The target is a cupin domain-containing protein from Alcaligenes xylosoxydans xylosoxydans.

Target sequence: MHGWSRIELAPLLKRRVFSSTQPAETRERVSEALKEHRLTWKGGRVDAELNRARFGALSVCTLRYGAEVHIEPDRLQDFMLVQVPLRGRARIECGTDCVDAHPDCAAVIAPNRALKLHWEAGCEQLLLKIPRGKLEAIGHRIFGDAAARPPGLQPRATPG

Starting nanobody, numbered sequentially along its chain: QVQLVESGGGSVQAGGSLRLSCAASGSISSIKTMAWFRQAPGKGREGVAVIFEIKIYADAVKGRFTISQDNAKNTLYLQMNSLKPEDTAMYYCAAQNRGIVIFPGGTPGRFQYWGQGTQVTVSS

Backbone model:
């Protein structure tokens, strides 16, 4: 959670895109905000919330569905995706690769990869979409290089 | 098969610098990710820095360590500046061919190839 949890969440929580208990509305609103996708509801109560902010070309979101879901987004051809679980566990399939993510770690996914995402009920994620053309500039600001001090995007550190 | 061999470890006083190297050989064309991990006595192996589309660092080393790569020599480097006693550990080079990285607390078991390690000792 260390470097990833440096994103300060308070301003983001004031940027509600939507909340919903309706599966169809949730799928539509997430598709509009993030990416066209196939969404399968696996169980539990739908209690969805999406918050979103943009910092130049960087898109930052928090997302929960409430219910357990399987998600198959269209390929992120022009973006690197960073998923930081804030609560709960998620499994990420990327090509033939499969990883589990949980609150103490982030998953950094290369652009243009086929994904299948499996979120437990109650899972909530911080999501960063970084444009391919801005990977070095934004990556440097978020992830750090020994020689640089990135402006503006550094959140407060959280305990790890 | 990929082989990784680290070098450059040693003893240094706090505030000093060291540069670690990791020579890669074998079937290296499929490698997508290279990283440095470290393991202090009595602790688990933890990620330090990774090259994966971009460079990613653990919070504890940001601003002090620099990961870099020389593709012509198939060598990964870790420049370590402003060393602290808590940086004392065995440092390992690792590689994988996957499109996902879990970091900074990433799972060492996801990396397919490992070096033997090089000891870094920082005295106060």
């Amino acid at each position: 959670m260390h470097g990833w949890s440096r994103i300060e969440l308070a301003p983001l929580l004031k940027r509600r895109v939507f909340s919903s208990t309706q599966p169809a509305e949730t799928r539509e609103r997430v598709s509009e905000a993030l990416k066209e996708h196939r969404l399968t509801w696996k169980g539990g109560r739908v209690d969805a919330e999406l918050n979103r902010a943009r910092f130049g070309a960087l898109s930052v979101c928090t997302l929960r569905y409430g219910a357990e879901v399987h998600i198959e987004p269209d390929r992120l051809q022009d973006f690197m995706l960073v998923q930081v679980p804030l609560r709960g566990r998620a499994r990420i399939e990327c090509g033939t690769d499969c990883v589990d993510a949980h609150p103490d770690c982030a998953a950094v996914i290369a652009p243009n990869r086929a994904l299948k995402l499996h979120w437990e009920a109650g899972c909530e994620q911080l999501l960063l979409k970084i444009p391919r053309g801005k990977l070095e500039a934004i990556g440097h600001r978020i992830f750090g290089d020994a020689a640089a001090r990135p402006p503006g995007l550094q959140p407060r550190a959280t305990p790890g | 098969q990929v082989q990784l061999v680290e070098s450059g470890g040693g003893s240094v006083q706090a505030g000093g610098s060291l540069r670690l190297s990791c020579a890669a050989s074998g079937s290296i064309s499929s490698i997508k990710t290279m990283a440095w991990f470290r393991q202090a006595p009595g602790k688990g192996r933890e990620g330090v820095a990774v090259i994966f589309e971009i460079k990613i660092y653990a919070d504890a080393v940001k601003g002090r360590f620099t990961i870099s790569q020389d593709n012509a020599k198939n060598t990964l480097y870790l420049q370590m500046n402003s060393l602290k006693p808590e940086d004392t550990a065995m440092y390992y080079c690792a590689a994988q061919n996957r499109g996902i990285v879990i970091f900074p607390g990433g799972t060492p078991g996801r990396f397919q190839y490992w070096g033997q390690g090089t000891q870094v000792t920082v005295s106060s």

All structures and binding effects described here are computed, not measured.

What does p.Ile54Tyr do to the starting nanobody, the parent for now? Ile54, in CDR2, rests against the target's Met80, Leu135 and Phe143.

Result: The variant is strongly disfavored by the calculation and is dropped. No reliable binding pose emerges. This greasy patch may suit a compact aliphatic side chain better than a ring tipped with a hydroxyl.

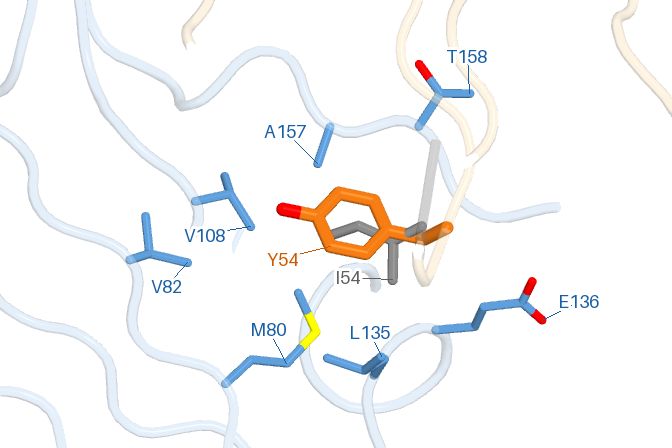
The p.Ile54Tyr mutation near target Met80, Leu135 and Glu136, with the old side chain gray, the new one orange and target residues blue. Only one of the repeated predictions is pictured each time, with dashes for its possible hydrogen bonds; only those that persist from model to model count as bonds in the text.

How do p.Tyr57His and p.Pro104Gly fare together? Tyr57 in CDR2 lies on target Gly144, and Pro104 in CDR3 lies on target Trp4.

Result: The pair scores below the parent, which stays. The variant cannot be placed with confidence. Histidine offers a smaller, more polar ring and glycine loosens the loop, but their effects cannot be separated here.

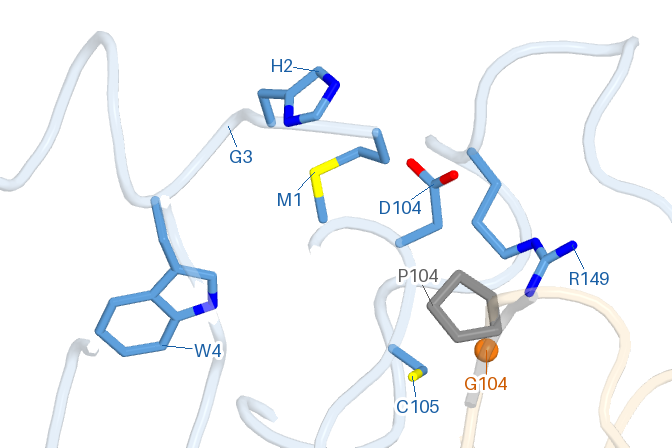
The p.Pro104Gly mutation near target Trp4, Asp104 and Cys105.

What follows from combining p.Tyr57Arg with p.Arg110Asn? Tyr57 touches target Gly144. The binder's Arg110, in CDR3, forms a salt bridge with target Asp97, hydrogen-bonds to the backbone of target Cys98 and leans on target Val99.

Result: This variant falls far below the parent and is discarded, with no dependable pose. Short, neutral asparagine cannot make the salt bridge, a plausible cost, though the mutation at 57 may also contribute.

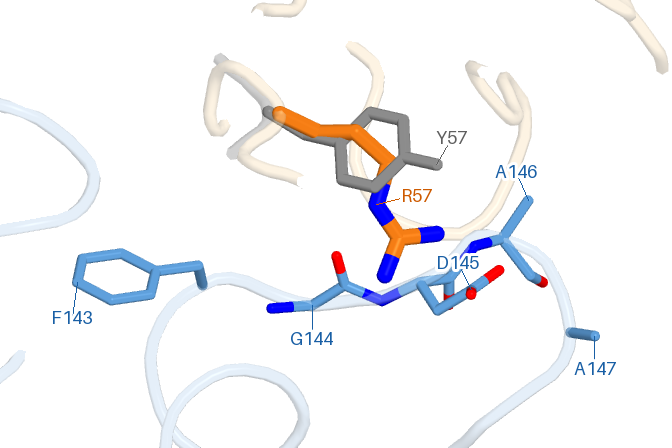
The p.Tyr57Arg mutation laid onto the parent's pose, near target Phe143, Gly144 and Asp145.

Where does p.Ile54Thr with p.Pro104Trp land? Ile54 sits on the target's Met80, Leu135 and Phe143, while Pro104 meets target Trp4.

Result: The calculation disfavors the combination, and the parent stands. Its pose is uncertain. Threonine would bring a hydroxyl to a hydrophobic patch and tryptophan would add bulk to CDR3, so either could be responsible.

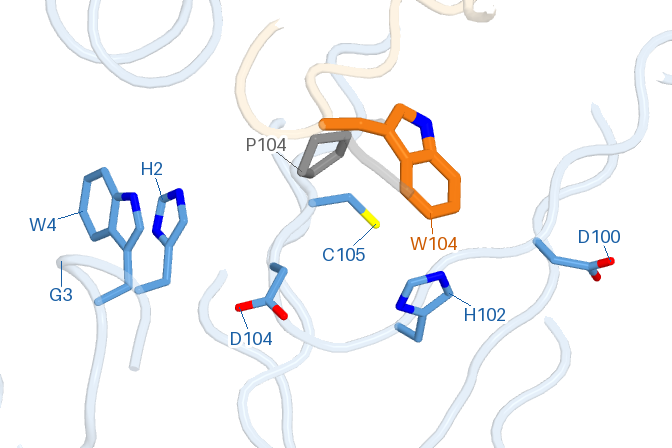
The p.Pro104Trp mutation near target Trp4, His102 and Asp104.

What is the effect of p.Val101Ser? This CDR3 valine pairs with target Val108 through a backbone-to-backbone hydrogen bond.

Result: The variant scores far below the parent and is not kept. It has no trustworthy pose. Serine has the same backbone atoms, but branched valine more readily adopts an extended shape, which probably helps CDR3 line up with the target's strand.

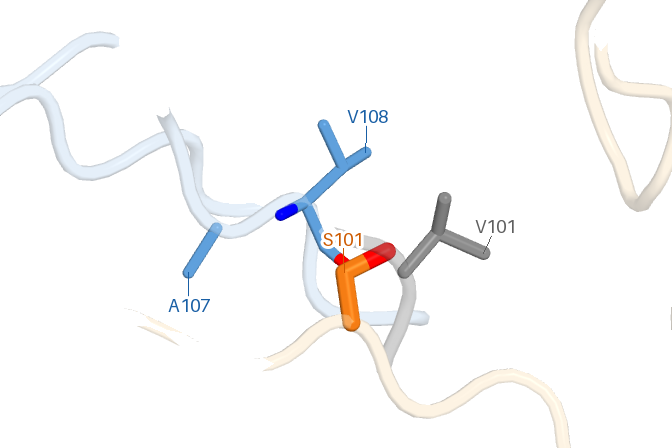
The p.Val101Ser mutation laid onto the parent's pose, beside target Ala107 and Val108.

How does the nanobody respond to p.Gly99Asp plus p.Pro104Gly? In CDR3, Gly99 shares a backbone hydrogen bond with target Ala110, and Pro104 rests on target Trp4.

Result: The pair is favored by the calculation and becomes the parent. The pose shifts. Asp99 settles against target Cys94 and bonds through its backbone to target Asp97, while Gly104 only grazes the target's Asp104, Cys105 and Ala146. The binder's Phe52 trades target Ile109 for Met80, its Ile54 trades target Met80 and Phe143 for Glu136, and its Asp59 nears the like-charged target Asp145.

An acid may suit position 99 because target Arg113 is nearby, and glycine may let the loop adjust. Gly104 also appeared in a rejected variant, so the gain can be assigned only to the pair.

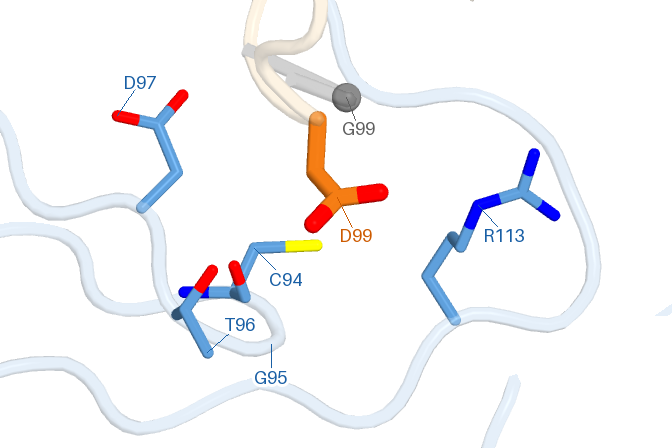
The p.Gly99Asp mutation near target Cys94, Asp97 and Arg113.

What happens when p.Asp99Arg reverses the charge there? Asp99 contacts target Cys94, and its backbone bonds to target Asp97.

Result: The calculation strongly disfavors it, so Asp99 stays. No convincing pose is found. A long, positive side chain near target Arg113 probably brings repulsion, crowding or both.

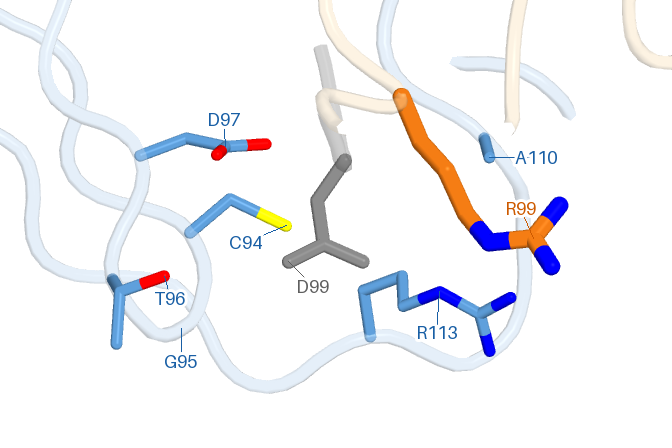
The p.Asp99Arg mutation near target Cys94, Asp97 and Arg113.

How does CDR2 take p.Phe52Met together with p.Ile54Trp? Phe52 covers the target's Met80, Val108 and Ala110, and Ile54 touches target Leu135 and Glu136.

Result: The variant scores below the parent and is set aside. Met52 merely brushes target Val108 and Ala110, whereas Trp54 spreads over the target's Met80, Pro111, Arg132 and Leu135. The binder's Ala58 gains target Phe143, and its Asp59 leaves target Asp145. A large ring can therefore be modelled at 54, but it may not make up for the packing lost at 52.

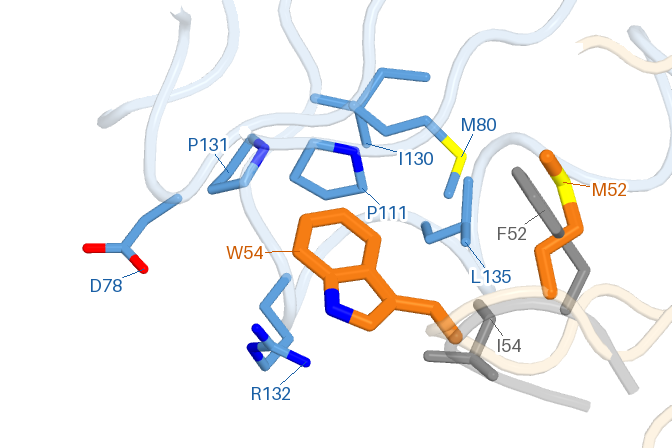
The p.Ile54Trp and p.Phe52Met mutations near target Met80, Pro111, Arg132 and Leu135.

What comes of p.Lys55Arg? This CDR2 lysine has only glancing contact with target Glu136.

Result: It scores about level with the parent and is not adopted. In a shifted pose, Arg55 forms a salt bridge with target Glu136, and the binder's Asp59 moves away from target Asp145. Perhaps the new charge pair gains little over being solvated by water.

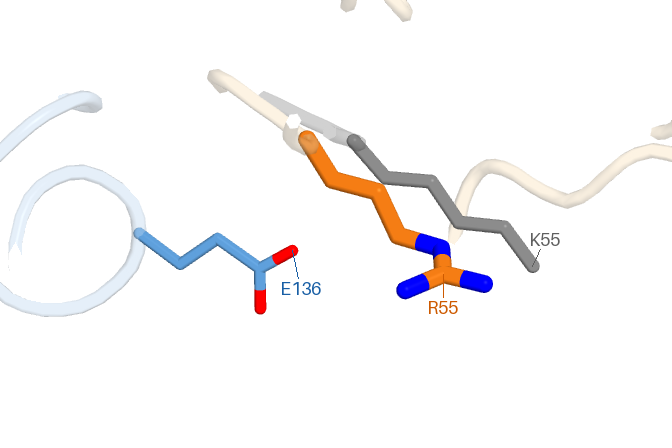
The p.Lys55Arg mutation beside target Glu136.

What do p.Phe52Tyr and p.Phe103Leu do as a pair? Phe52 lies on the target's Met80, Val108 and Ala110. Phe103, in CDR3, pairs its backbone with target Ala106 and rests on target Val108 and Phe143.

Result: This variant scores above the parent and replaces it. With a shift in pose, Tyr52 keeps the old contacts, adds target Ile109 and hydrogen-bonds to the backbone of target Ala110. Leu103 retains the partners that phenylalanine had, and the binder's Ile54 loses target Glu136. The gain could come from the new hydrogen bond, from an easier fit of leucine, or from both.

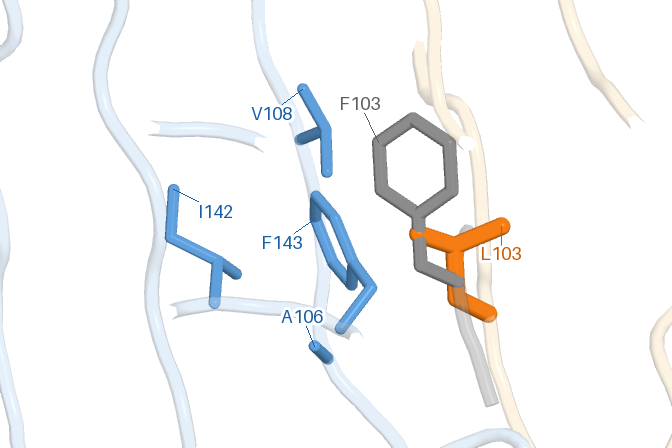
The p.Phe103Leu mutation near target Ala106, Val108 and Phe143.

How does p.Asp59Gly with p.Gly104Phe compare? The binder's Asp59 now touches target Ala147, and its Gly104 skims target Met1 and Asp104.

Result: The pair is disfavored and is not carried forward. The pose moves, and Gly59 makes a backbone bond with target His140. Phe104 contacts the target's Cys105, Ala106, Ile142, Ala148, Arg149 and Pro150. However, the binder's Ile102 loses target Cys105, and its Gly105 loses a backbone bond with target Asp104. The ring may win its contacts at the expense of its neighbors, though Gly59 could also be at fault.

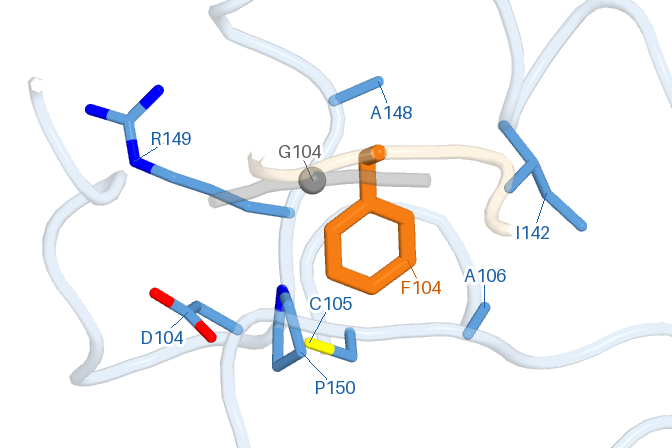
The p.Gly104Phe mutation among target Cys105, Ala106, Ile142 and Arg149.

What about p.Gly104Ala with p.Pro108Tyr? Gly104 lightly touches target Met1 and Asp104, while the binder's Pro108, also in CDR3, has no lasting target contact.

Result: The variant lands far below the parent, which is retained. The pose shifts, Ala104 meets target Cys105, and Tyr108 finds no stable partner. These contacts do not explain the drop. Glycine and proline both have unusual backbone preferences, so replacing them may reshape the loop.

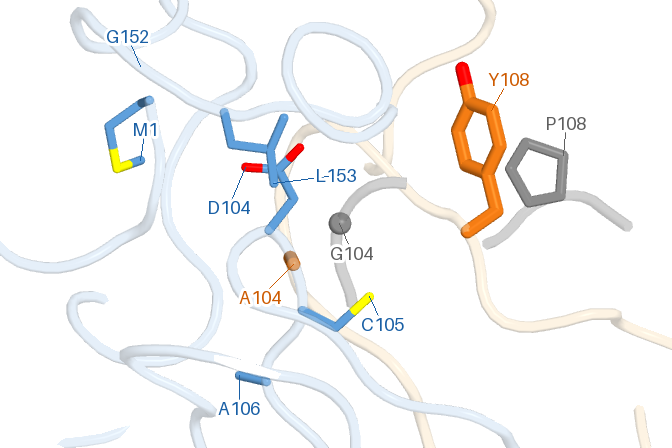
The p.Gly104Ala and p.Pro108Tyr mutations, with target Met1, Asp104, Cys105 and Leu153.

How do p.Tyr57Asn and p.Asp99Ser perform? Tyr57 just reaches target Phe143. Asp99 still contacts target Cys94 and Asp97, and in this parent it also forms a salt bridge with target Arg113.

Result: They are strongly disfavored by the calculation and are dropped. The binding pose is unresolved. Serine cannot supply the charge for the salt bridge, a likely cost, but the loss of Tyr57 may matter too.

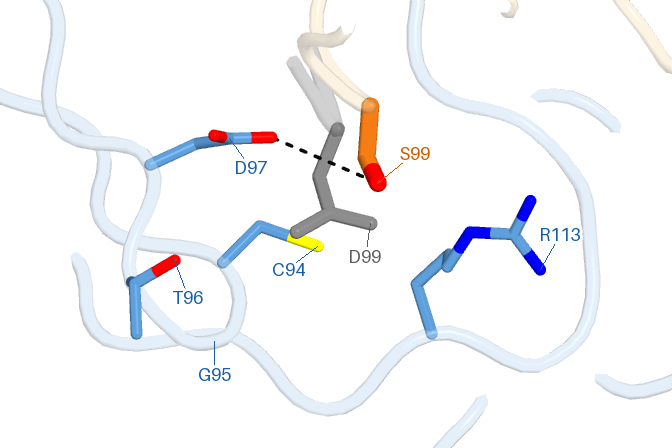
The p.Asp99Ser mutation near target Cys94, Asp97 and Arg113.

What does p.Tyr52Met do alongside p.Asp99Leu? Tyr52 covers the target's Met80, Val108, Ile109 and Ala110, bonding to the backbone of the last. Asp99 engages the target's Cys94, Asp97 and Arg113.

Result: The variant scores far below the parent and is rejected, again without a reliable pose. Leucine resembles aspartate in shape but lacks its charge, and methionine gives up the ring. Either loss could contribute, and both echo earlier variants at these positions.

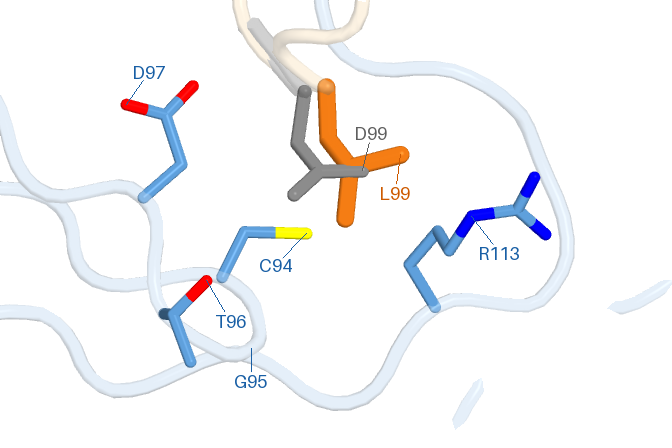
The p.Asp99Leu mutation near target Cys94, Asp97 and Arg113.

What is the outcome of p.Tyr52Phe with p.Gly105Ser? Tyr52 sits on the target's Met80, Val108, Ile109 and Ala110, with its hydrogen bond to that alanine. Gly105, in CDR3, pairs its backbone with target Asp104.

Result: The calculation favors this variant, making it the parent. The pose shifts, and Phe52 keeps the target's Met80, Val108 and Ala110 while giving up Ile109 and the hydrogen bond. Ser105 preserves the backbone pairing. The hydroxyl at 52 thus looks dispensable, which suggests that Leu103 contributed to the earlier gain. Serine may steady the loop, but the contacts do not account for the improvement.

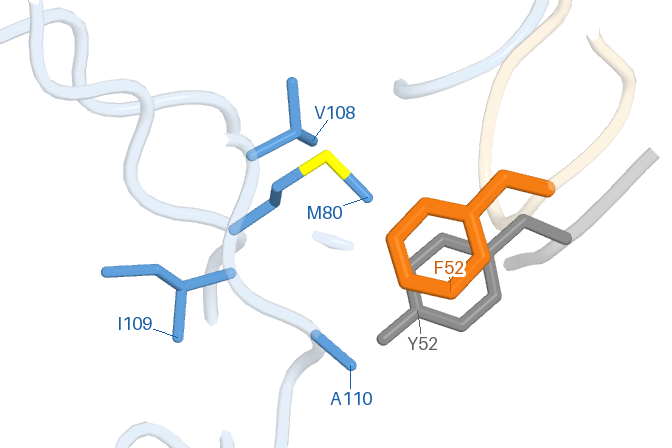
The p.Tyr52Phe mutation near target Met80, Val108, Ile109 and Ala110.

What does p.Gly106Ser change? This CDR3 glycine makes no persistent contact with the target.

Result: The variant scores above the parent and is kept. Ser106 also stays clear of the target. Elsewhere, the binder's Asp59 gains contact with target Arg141, and its Ser105 loses the backbone bond with target Asp104. The benefit is probably indirect, perhaps from a less flexible loop.

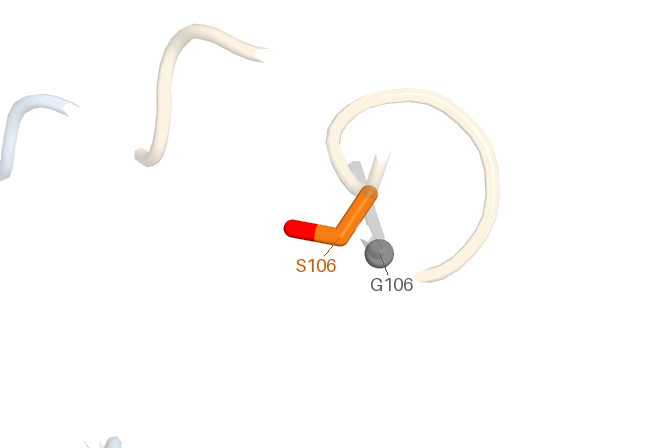
The p.Gly106Ser mutation, with no target residue close enough to be drawn.

This is the best design overall. It scores far above the starting nanobody and has a confidently predicted interface, carrying p.Gly99Asp, p.Phe103Leu, p.Pro104Gly, p.Gly105Ser and p.Gly106Ser, with Phe52 restored.

Final sequence: QVQLVESGGGSVQAGGSLRLSCAASGSISSIKTMAWFRQAPGKGREGVAVIFEIKIYADAVKGRFTISQDNAKNTLYLQMNSLKPEDTAMYYCAAQNRDIVILGSSTPGRFQYWGQGTQVTVSS

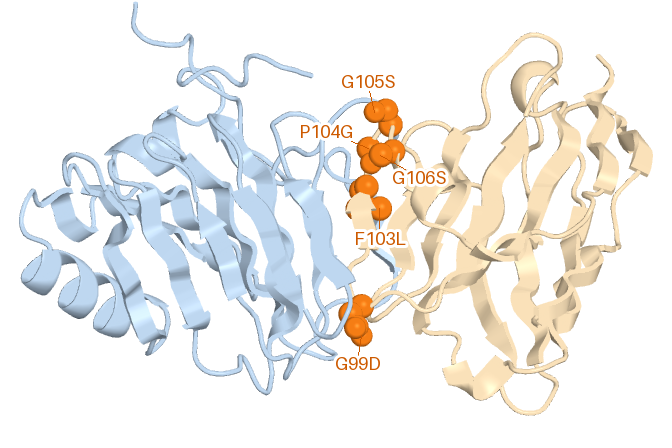
The whole final complex, with the target pale blue, the binder pale orange and the side chains that differ from the start as orange spheres.

For this target, the predictions favor an extended, hydrophobic CDR3 stretch. The binder's Val101 and Leu103 pair their backbones with target Val108 and Ala106, and Leu103 also lies on target Val108 and Phe143. The binder's Ile100 and Ile102, never varied here, cover target Val99 and Ala107, with Ile100 reaching target Ile92, Cys94 and Ile109. Charges flank this core: an acid at binder position 99 faces target Arg113, and the binder's Arg110 faces target Asp97.

In CDR2, the predictions favor an aromatic ring at 52 over the target's Met80, Val108, Ile109 and Ala110, and a compact aliphatic side chain at 54 against target Met80 and Leu135. In the CDR3 turn, they favor glycine at 104 followed by serines at 105 and 106.

The clearest mutations to avoid are tyrosine at 54, serine at 101 and arginine at 99. Neutral replacements for Asp99, methionine at 52, larger residues at 104 and the loss of Tyr57, Pro108 or Arg110 are also disfavored, though only in paired mutations. An added contact or salt bridge does not by itself ensure stronger predicted binding.